# Design review: a minibinder for the von Hippel-Lindau disease tumor suppressor

Target sequence: MPSNEGHQGNRDRKLVSGPSLVHSFTRFINKSERCADIIWIDYEGKRVTYTTDLRPGEYFDVNTFVGHPWIFRDSLARDKLTVRSKEIYFPTPWNGDWPPQRTIINIGIPVYTLRERCSQVIRQLVPRSQYDLLEIPKTLKFELEGVDDAIIIS

Starting binder, 93 residues: SRAEKRRLLREYRRLRRRVQRLLKTATPAQRRMAARKLRLVRKRMRRPTINNLRGAILLYKMAIRILEGPEKARLKPQVVGASPDAAARAAAQ

Here is the predicted structure of the unmutated complex.
């Protein structure tokens, strides 16, 4: 189950890019205090990093397509970042006007759950090689190791 | 410039011919999907300024992707630019 599971059936559909039929002219702006990686999800669902280490206030311009998902990660800690309060950005269509206007897309930080924040603190304080020594449940150990793999599909 | 406009007109006419050929074998669904793009081309070309030619060319390219089949439309997103300091860091790699 479980695309981003857990253990049991979640949605079965894999996050992938659809056909490149409708342009979307996009400016991503990092409005967070984290450095951001901007990642495209390709036609096979693989993560393709388009830029790394985009610093607070900086922008990244890309001509993408409707149906092409984008995700965002803290460049070092790999914590999820968000656009419009969501982990996955789905581009909006070009309206056909020339010259095209860029759609401004602000990258921000979500309100992390207490569990997520605790995991972030542990990752900062404990070397990854020592996670097995922690006296915590297995599910939390998996969560510490899997931060980069988590995508919430809504 | 006049040279840029001539270049764009040549490209526009090339794409128009390709669309005309593709329409001969297009499915009714493909024709319906492309119709909006082709209507917008006609609108832009009422006054064929350089900007309207650029828009029409892109609209034709979108129509061609529809008419050739969605499975062939696997273009990658194209990087266009970044903040100057970000671009400088990338170039130093």
């Amino acid at each position: 189950m479980p695309s981003n599971e857990g253990h049991q059936g979640n949605r079965d559909r894999k996050l992938v890019s659809g056909p490149s039929l409708v342009h979307s002219f996009t400016r991503f702006i990092n409005k967070s205090e984290r450095c951001a990686d901007i990642i495209w999800i390709d036609y096979e669902g693989k993560r393709v990093t388009y830029t790394t280490d985009l610093r607070p206030g900086e922008y990244f311009d890309v001509n993408t397509f409707v149906g092409h998902p984008w995700i965002f990660r803290d460049s070092l800690a790999r914590d999820k970042l968000t656009v419009r309060s969501k982990e996955i950005y789905f581009p909006t269509p070009w309206n056909g006007d020339w010259p095209p206007q860029r759609t401004i897309i602000n990258i921000g930080i979500p309100v992390y759950t207490l569990r997520e924040r605790c995991s972030q603190v542990i990752r900062q304080l404990v070397p990854r090689s020592q996670y097995d020594l922690l006296e915590i449940p297995k599910t939390l150990k998996f969560e510490l190791e899997g931060v980069d793999d988590a995508i919430i599909i809504s | 410039s006049r040279a840029e406009k001539r270049r764009l007109l040549r490209e526009y006419r090339r794409l128009r011919r390709r669309v005309q050929r593709l329409l001969k074998t297009a499915t009714p669904a493909q024709r319906r999907m492309a119709a909006r793009k082709l209507r917008l081309v006609r609108k832009r070309m009422r006054r064929p300024t350089i900007n309207n030619l650029r828009g029409a060319i892109l609209l034709y390219k979108m129509a061609i992707r529809i008419l050739e089949g969605p499975e062939k439309a696997r273009l990658k997103p194209q990087v266009v630019g970044a903040s100057p300091d970000a671009a400088a860091r990338a170039a130093a790699q």

The site on the von Hippel-Lindau protein combined a strand edge with aromatic patches. Binder residues 78 to 83 paired with the target's Tyr59 to Asn63, while the preceding binder loop lay across target Ser20, Tyr43, Trp40 and Tyr50. The binder's third helix rested against target His23, Trp94 and Trp98.

Binding was never measured; all structures and outcomes here were computed predictions. Each candidate was made from and compared with the baseline, the best design up to that point.

## 1. Binder positions 76 and 77

Mutating lysine 76 to methionine and proline 77 to glutamine was predicted to impair binding severely, and neither mutation was kept. Binder Pro77 had nestled among target Trp40, Tyr50, Thr64 and Trp70, with binder Lys76 also against Trp40. The candidate could not be placed reliably. A flexible, polar glutamine may have been a poor substitute for a compact ring among aromatics.

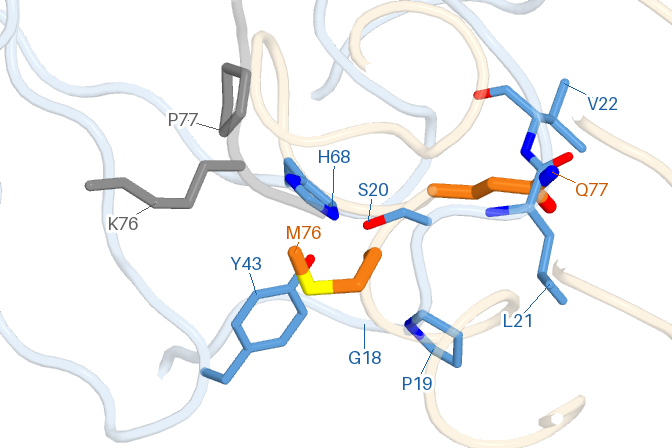
Proline 77 to glutamine and lysine 76 to methionine, overlaid on the baseline pose near target Ser20, Leu21 and Tyr43, with old side chains gray, new ones orange and target residues blue. Throughout, dashed lines are the polar contacts of just the one model drawn; the text counts only contacts that most of the models share.

## 2. Binder positions 61 and 76

Lysine 61 to arginine with lysine 76 to proline was expected to leave affinity about the same, so the baseline stood. Neither residue at binder position 61 touched the target steadily, and proline met target Trp40 as lysine had. Position 76 apparently did not need a positive charge.

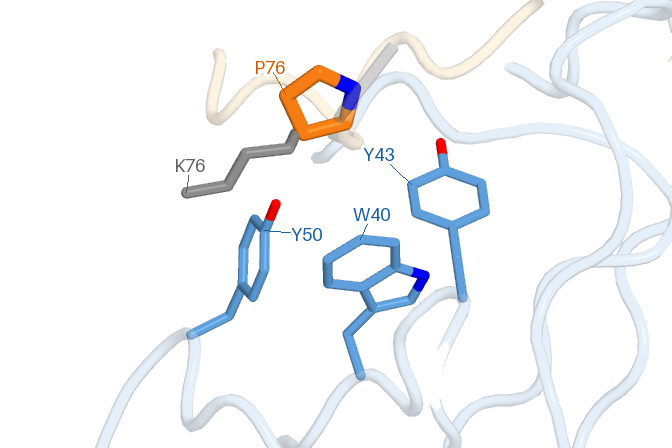
Lysine 76 to proline, with target Trp40, Tyr43 and Tyr50.

## 3. Binder positions 75 and 79

Leucine 75 to glutamate and valine 79 to alanine were together predicted to improve binding, and both entered the baseline. Binder Glu75 stopped packing against target Ser20 but retained the Phe65 contact and the backbone hydrogen bonds to Ser20 and Tyr43. Binder Ala79 still touched target Phe60, though no longer Tyr50.

Nearby, binder Arg74 gained a backbone hydrogen bond to target Tyr43, binder Ala73 lost one to Ser20, and binder Val80 traded target Arg102 for Val62. A smaller residue at 79 may have let the strand settle, but neither mutation was tested alone.

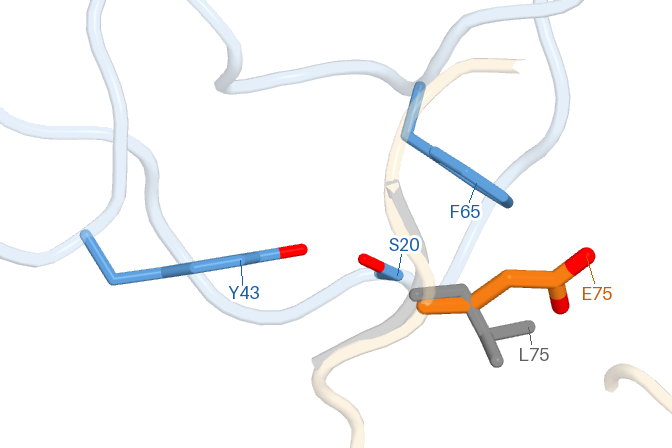
Leucine 75 to glutamate, with target Ser20, Tyr43 and Phe65.

## 4. Binder positions 76 and 77

With lysine 76 to methionine and proline 77 to phenylalanine, the candidate was expected to reduce affinity sharply and was dropped. No dependable bound arrangement replaced the old contacts around target Trp40, Tyr50 and Trp70. Hydrophobicity alone seemed unable to stand in for proline's shape, although the methionine could also have contributed.

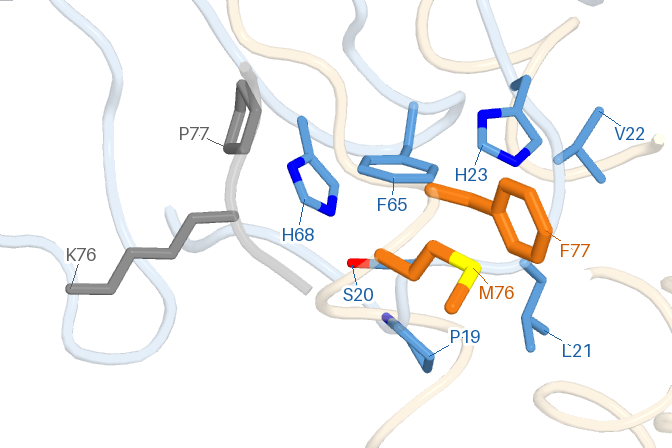
Proline 77 to phenylalanine and lysine 76 to methionine, overlaid on the baseline pose near target Ser20, His23 and Phe65.

## 5. Binder positions 55 and 73

Glycine 55 to leucine plus alanine 73 to histidine was predicted to impair binding and was not retained. Leucine pressed against target Trp94 and Trp98, which glycine had only grazed, while histidine shifted its packing from target Ser20 to Leu21. Binder Pro70 picked up target Pro19, but binder Arg44 lost its hydrogen bond to target Gly96 and its salt bridge to Asp97. Bulk at 55 may have crowded that target loop.

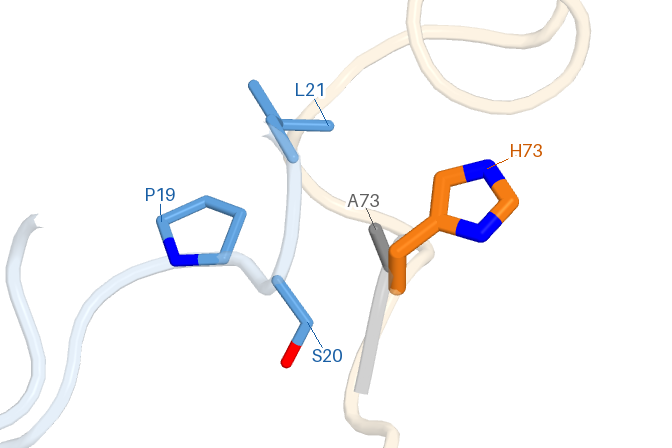
Alanine 73 to histidine, with target Pro19, Ser20 and Leu21.

## 6. Binder positions 58 and 78

Changing leucine 58 to phenylalanine and glutamine 78 to leucine was expected to reduce affinity, leaving the baseline in place. The new ring added target Phe25 and Trp98 to the existing His23 and Trp94 contacts, and binder position 78 kept its backbone pairing with target Asn63. Binder Arg65 lost a hydrogen bond to the backbone of target Ser20, but the contacts otherwise offered little explanation.

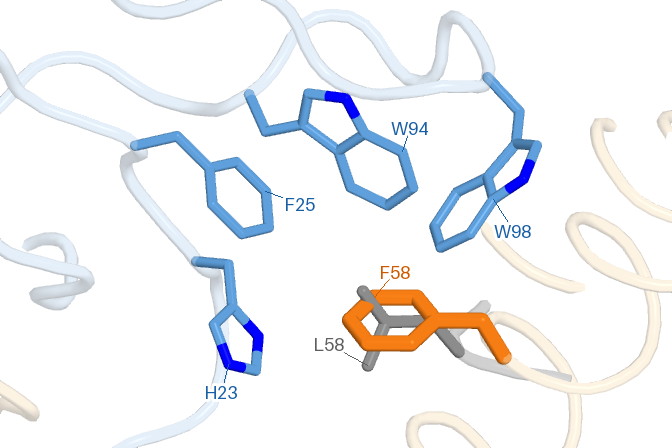
Leucine 58 to phenylalanine, among target His23, Phe25, Trp94 and Trp98.

## 7. Binder positions 70 and 86

Proline 70 to tryptophan and alanine 86 to arginine were predicted to impair binding greatly, and both were discarded. Proline had rested on target Leu21, whereas tryptophan only brushed it and Pro19. Arginine reached beyond alanine's faint contacts, hydrogen bonding to target Thr51 and the Thr52 backbone and lying against Leu54. Binder Ala82, however, lost target Phe60. The lost packing, or the loss of proline's rigidity, possibly outweighed the new bonds.

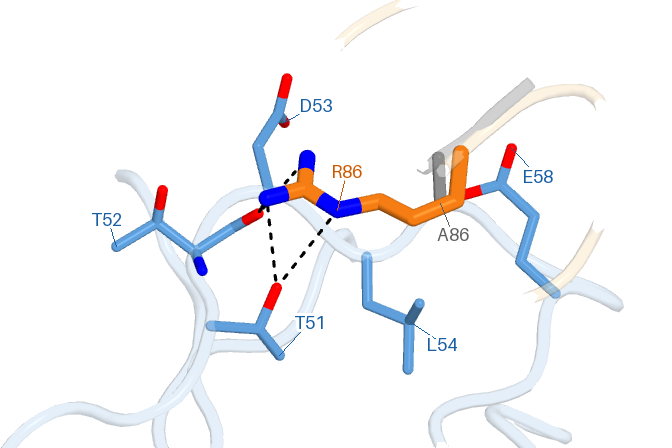
Alanine 86 to arginine, with target Thr51, Thr52 and Leu54.

## 8. Binder positions 58 and 65

The pairing of leucine 58 to tyrosine with arginine 65 to phenylalanine was expected to reduce affinity and was set aside. Tyrosine contacted target Phe25 and Trp98 instead of His23 and Trp94. Phenylalanine leaned on target Leu21 but could not supply arginine's hydrogen bond to Ser20. Although binder Ala73 gained a bond to Ser20, binder Arg44 and Asn51 lost their hold on target residues 96 to 98. A large ring at 58 may have shifted the helix.

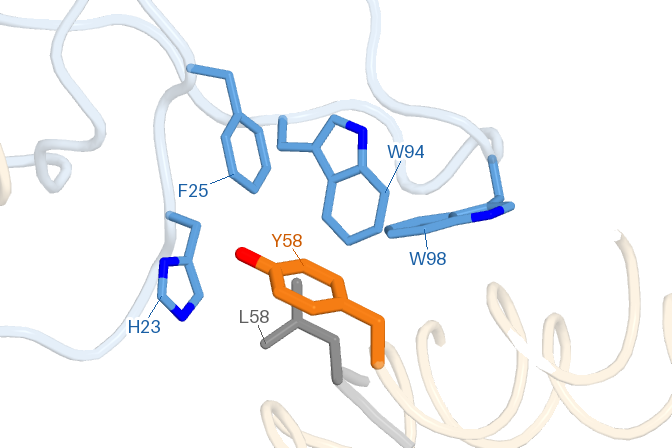
Leucine 58 to tyrosine, with target His23, Phe25, Trp94 and Trp98.

## 9. Binder positions 44 and 79

Arginine 44 to leucine, combined with alanine 79 to phenylalanine, was predicted to impair binding, so the baseline stayed. Leucine exchanged polar links to target Gly96 and Asp97 for contact with Trp98, while phenylalanine, like alanine, reached only target Phe60. Contacts along the binder's third helix were reshuffled: Asn51 and Arg54 left target Trp98, Leu59 gained it, and Leu58 left target Trp94. The polar anchor at 44 may have helped position that target loop.

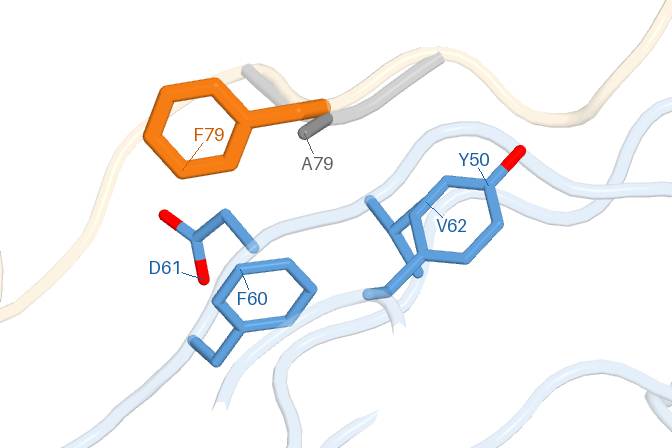
Alanine 79 to phenylalanine, with target Tyr50, Phe60 and Val62.

## 10. Binder positions 55 and 74

Glycine 55 to serine and arginine 74 to methionine were expected to enhance affinity greatly, and this candidate became the baseline. Where glycine had made only glancing contact, serine touched target Trp94 and hydrogen bonded to the Gly96 backbone. Methionine stayed against target Tyr43, while its backbone hydrogen bond moved from Tyr43 to Ser20. Binder Ala73 also regained a bond to Ser20. A small hydroxyl group plausibly suited the loop around Gly96, though the credit could not be divided between the mutations.

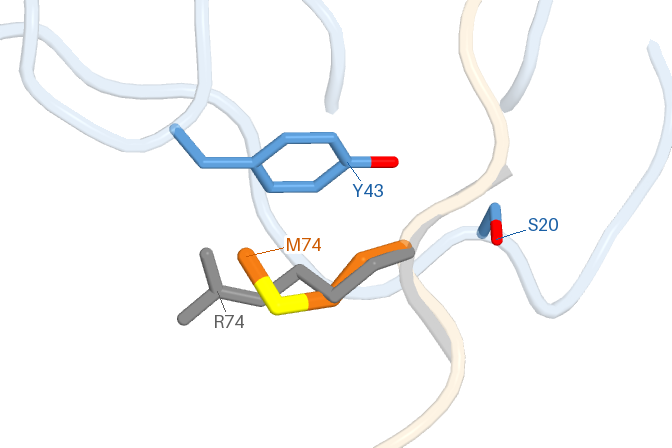
Arginine 74 to methionine, with target Ser20 and Tyr43.

## 11. Binder positions 77 and 83

Mutating proline 77 to serine and serine 83 to histidine was predicted to impair binding severely, and the candidate was rejected. The binder adopted another pose, with its Ser77 on target Tyr59, out of proline's aromatic pocket. Binder His83 found no stable partner, whereas serine had touched target Glu58 and bonded to the Tyr59 backbone through both main chain and hydroxyl. Removing both anchors probably let the strand slip.

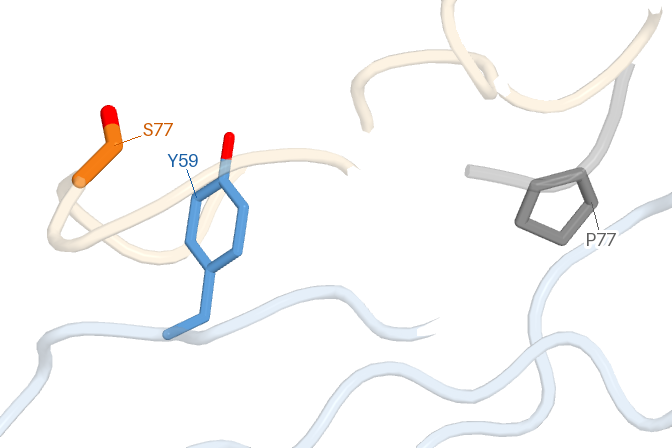
Proline 77 to serine beside target Tyr59, with the old binder overlaid on the new pose.

## 12. Binder positions 73 and 80

Alanine 73 to asparagine with valine 80 to glutamine was expected to reduce affinity, and neither was carried forward. Both kept their backbone pairing, and they added contacts with target Leu21 and Arg102, respectively. However, binder residues 73 and 74 each lost a hydrogen bond to target Ser20, and binder Arg65 lost its bond to target His23. A larger residue at 73 may have disturbed the loop, and glutamine generally favors strands less than valine does.

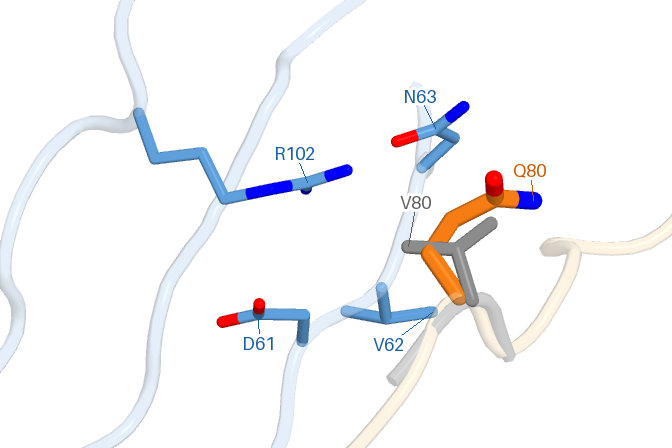
Valine 80 to glutamine, with target Asp61, Val62, Asn63 and Arg102.

## 13. Binder positions 54 and 77

Together, arginine 54 to methionine and proline 77 to asparagine were predicted to impair binding heavily, so the baseline held. Arginine had lain against target Trp98, and proline in the pocket by target Trp40 and Trp70. The pose changed, and neither replacement maintained any contact, again suggesting that proline helped locate the binder.

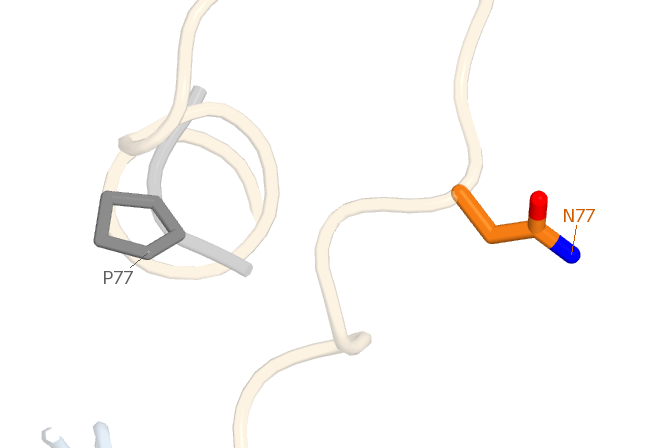
Proline 77 to asparagine, with the old binder overlaid on the new pose and no target residue near enough to draw.

## 14. Binder positions 66 and 86

Isoleucine 66 to arginine and alanine 86 to glycine were expected to reduce affinity steeply and were abandoned. Arginine scarcely reached target Leu21, which isoleucine had packed against. Binder position 86 remained at the fringe, but binder Arg89 lost its salt bridge to target Asp53. The charged residue probably suited Leu21 poorly, and glycine may have loosened the helix carrying Arg89.

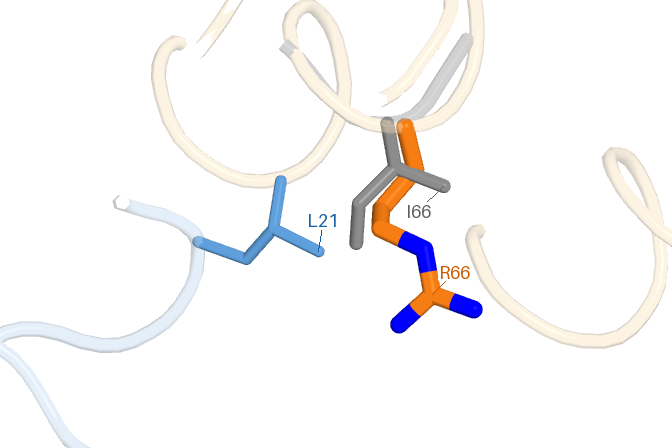
Isoleucine 66 to arginine, with target Leu21.

## 15. Binder positions 44 and 75

After arginine 44 to histidine and glutamate 75 to threonine, predicted binding was essentially unchanged, and the baseline remained. Histidine kept the hydrogen bond to target Gly96 without the Asp97 salt bridge, and threonine preserved glutamate's contacts with target Ser20, Tyr43 and Phe65. Binder Ser55 swapped contact with target Trp94 for a bond to the Trp98 backbone, while binder Met74 moved its backbone bond from target Ser20 to Tyr43. Neither original charge appeared essential.

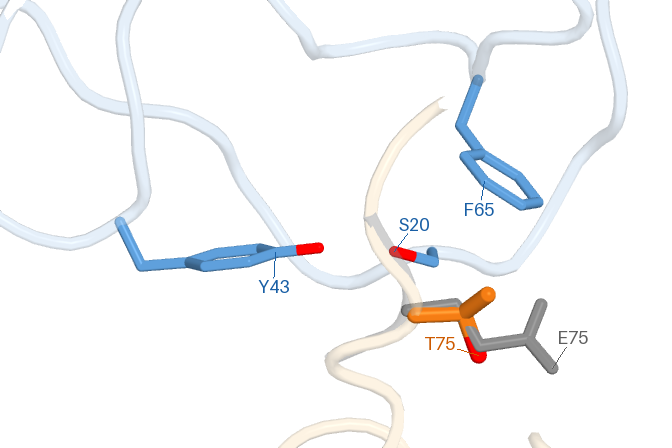
Glutamate 75 to threonine, with target Ser20, Tyr43 and Phe65.

## The final design and what the predictions favored

Candidate 10 was the best overall, predicted to bind far better than the start. It carried glycine 55 to serine, arginine 74 to methionine, leucine 75 to glutamate and valine 79 to alanine.

Final sequence: SRAEKRRLLREYRRLRRRVQRLLKTATPAQRRMAARKLRLVRKRMRRPTINNLRSAILLYKMAIRILEGPEKAMEKPQAVGASPDAAARAAAQ

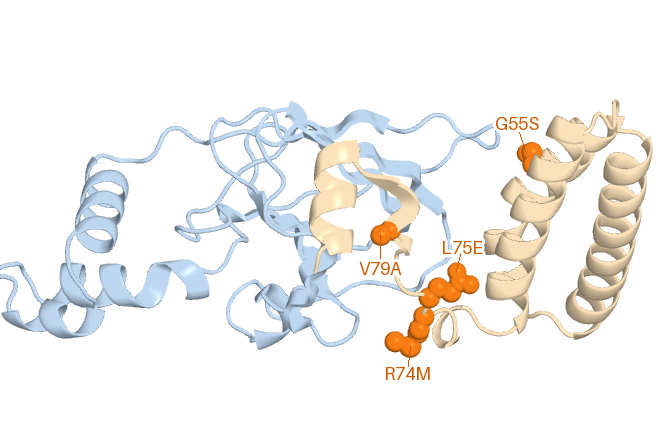
The final complex, with the target pale blue, the binder pale orange and side chains that differ from the start as orange spheres.

The predictions favored binder Pro77 in the pocket formed by target Trp40, Tyr50, Thr64 and Trp70. Every candidate that replaced it fared far worse and lost or changed its pose, although each carried a second mutation. Along the binder's paired strand, they favored a small residue at 79, valine at 80 and serine at 83.

In the binder loop, the favored combination was alanine at 73 and methionine at 74, with backbone hydrogen bonds to target Ser20. Binder position 75 accepted glutamate or threonine, and 76 accepted lysine or proline.

Against the target's Trp94 to Trp98 loop, the predictions favored a small polar binder residue at 55, leucine at 58 and a hydrogen bond donor at 44 reaching target Gly96. Binder Ile66 and Pro70 provided nonpolar cover for target Leu21.

As far as paired mutations could show, the changes to avoid were replacing Pro77, hydrophobic bulk at 44 or 55, aromatic rings at 58, 70 or 79, larger residues at 73, charge at 66 and glycine at 86. Extra contacts from a larger side chain often came with lost contacts elsewhere and weaker predicted binding.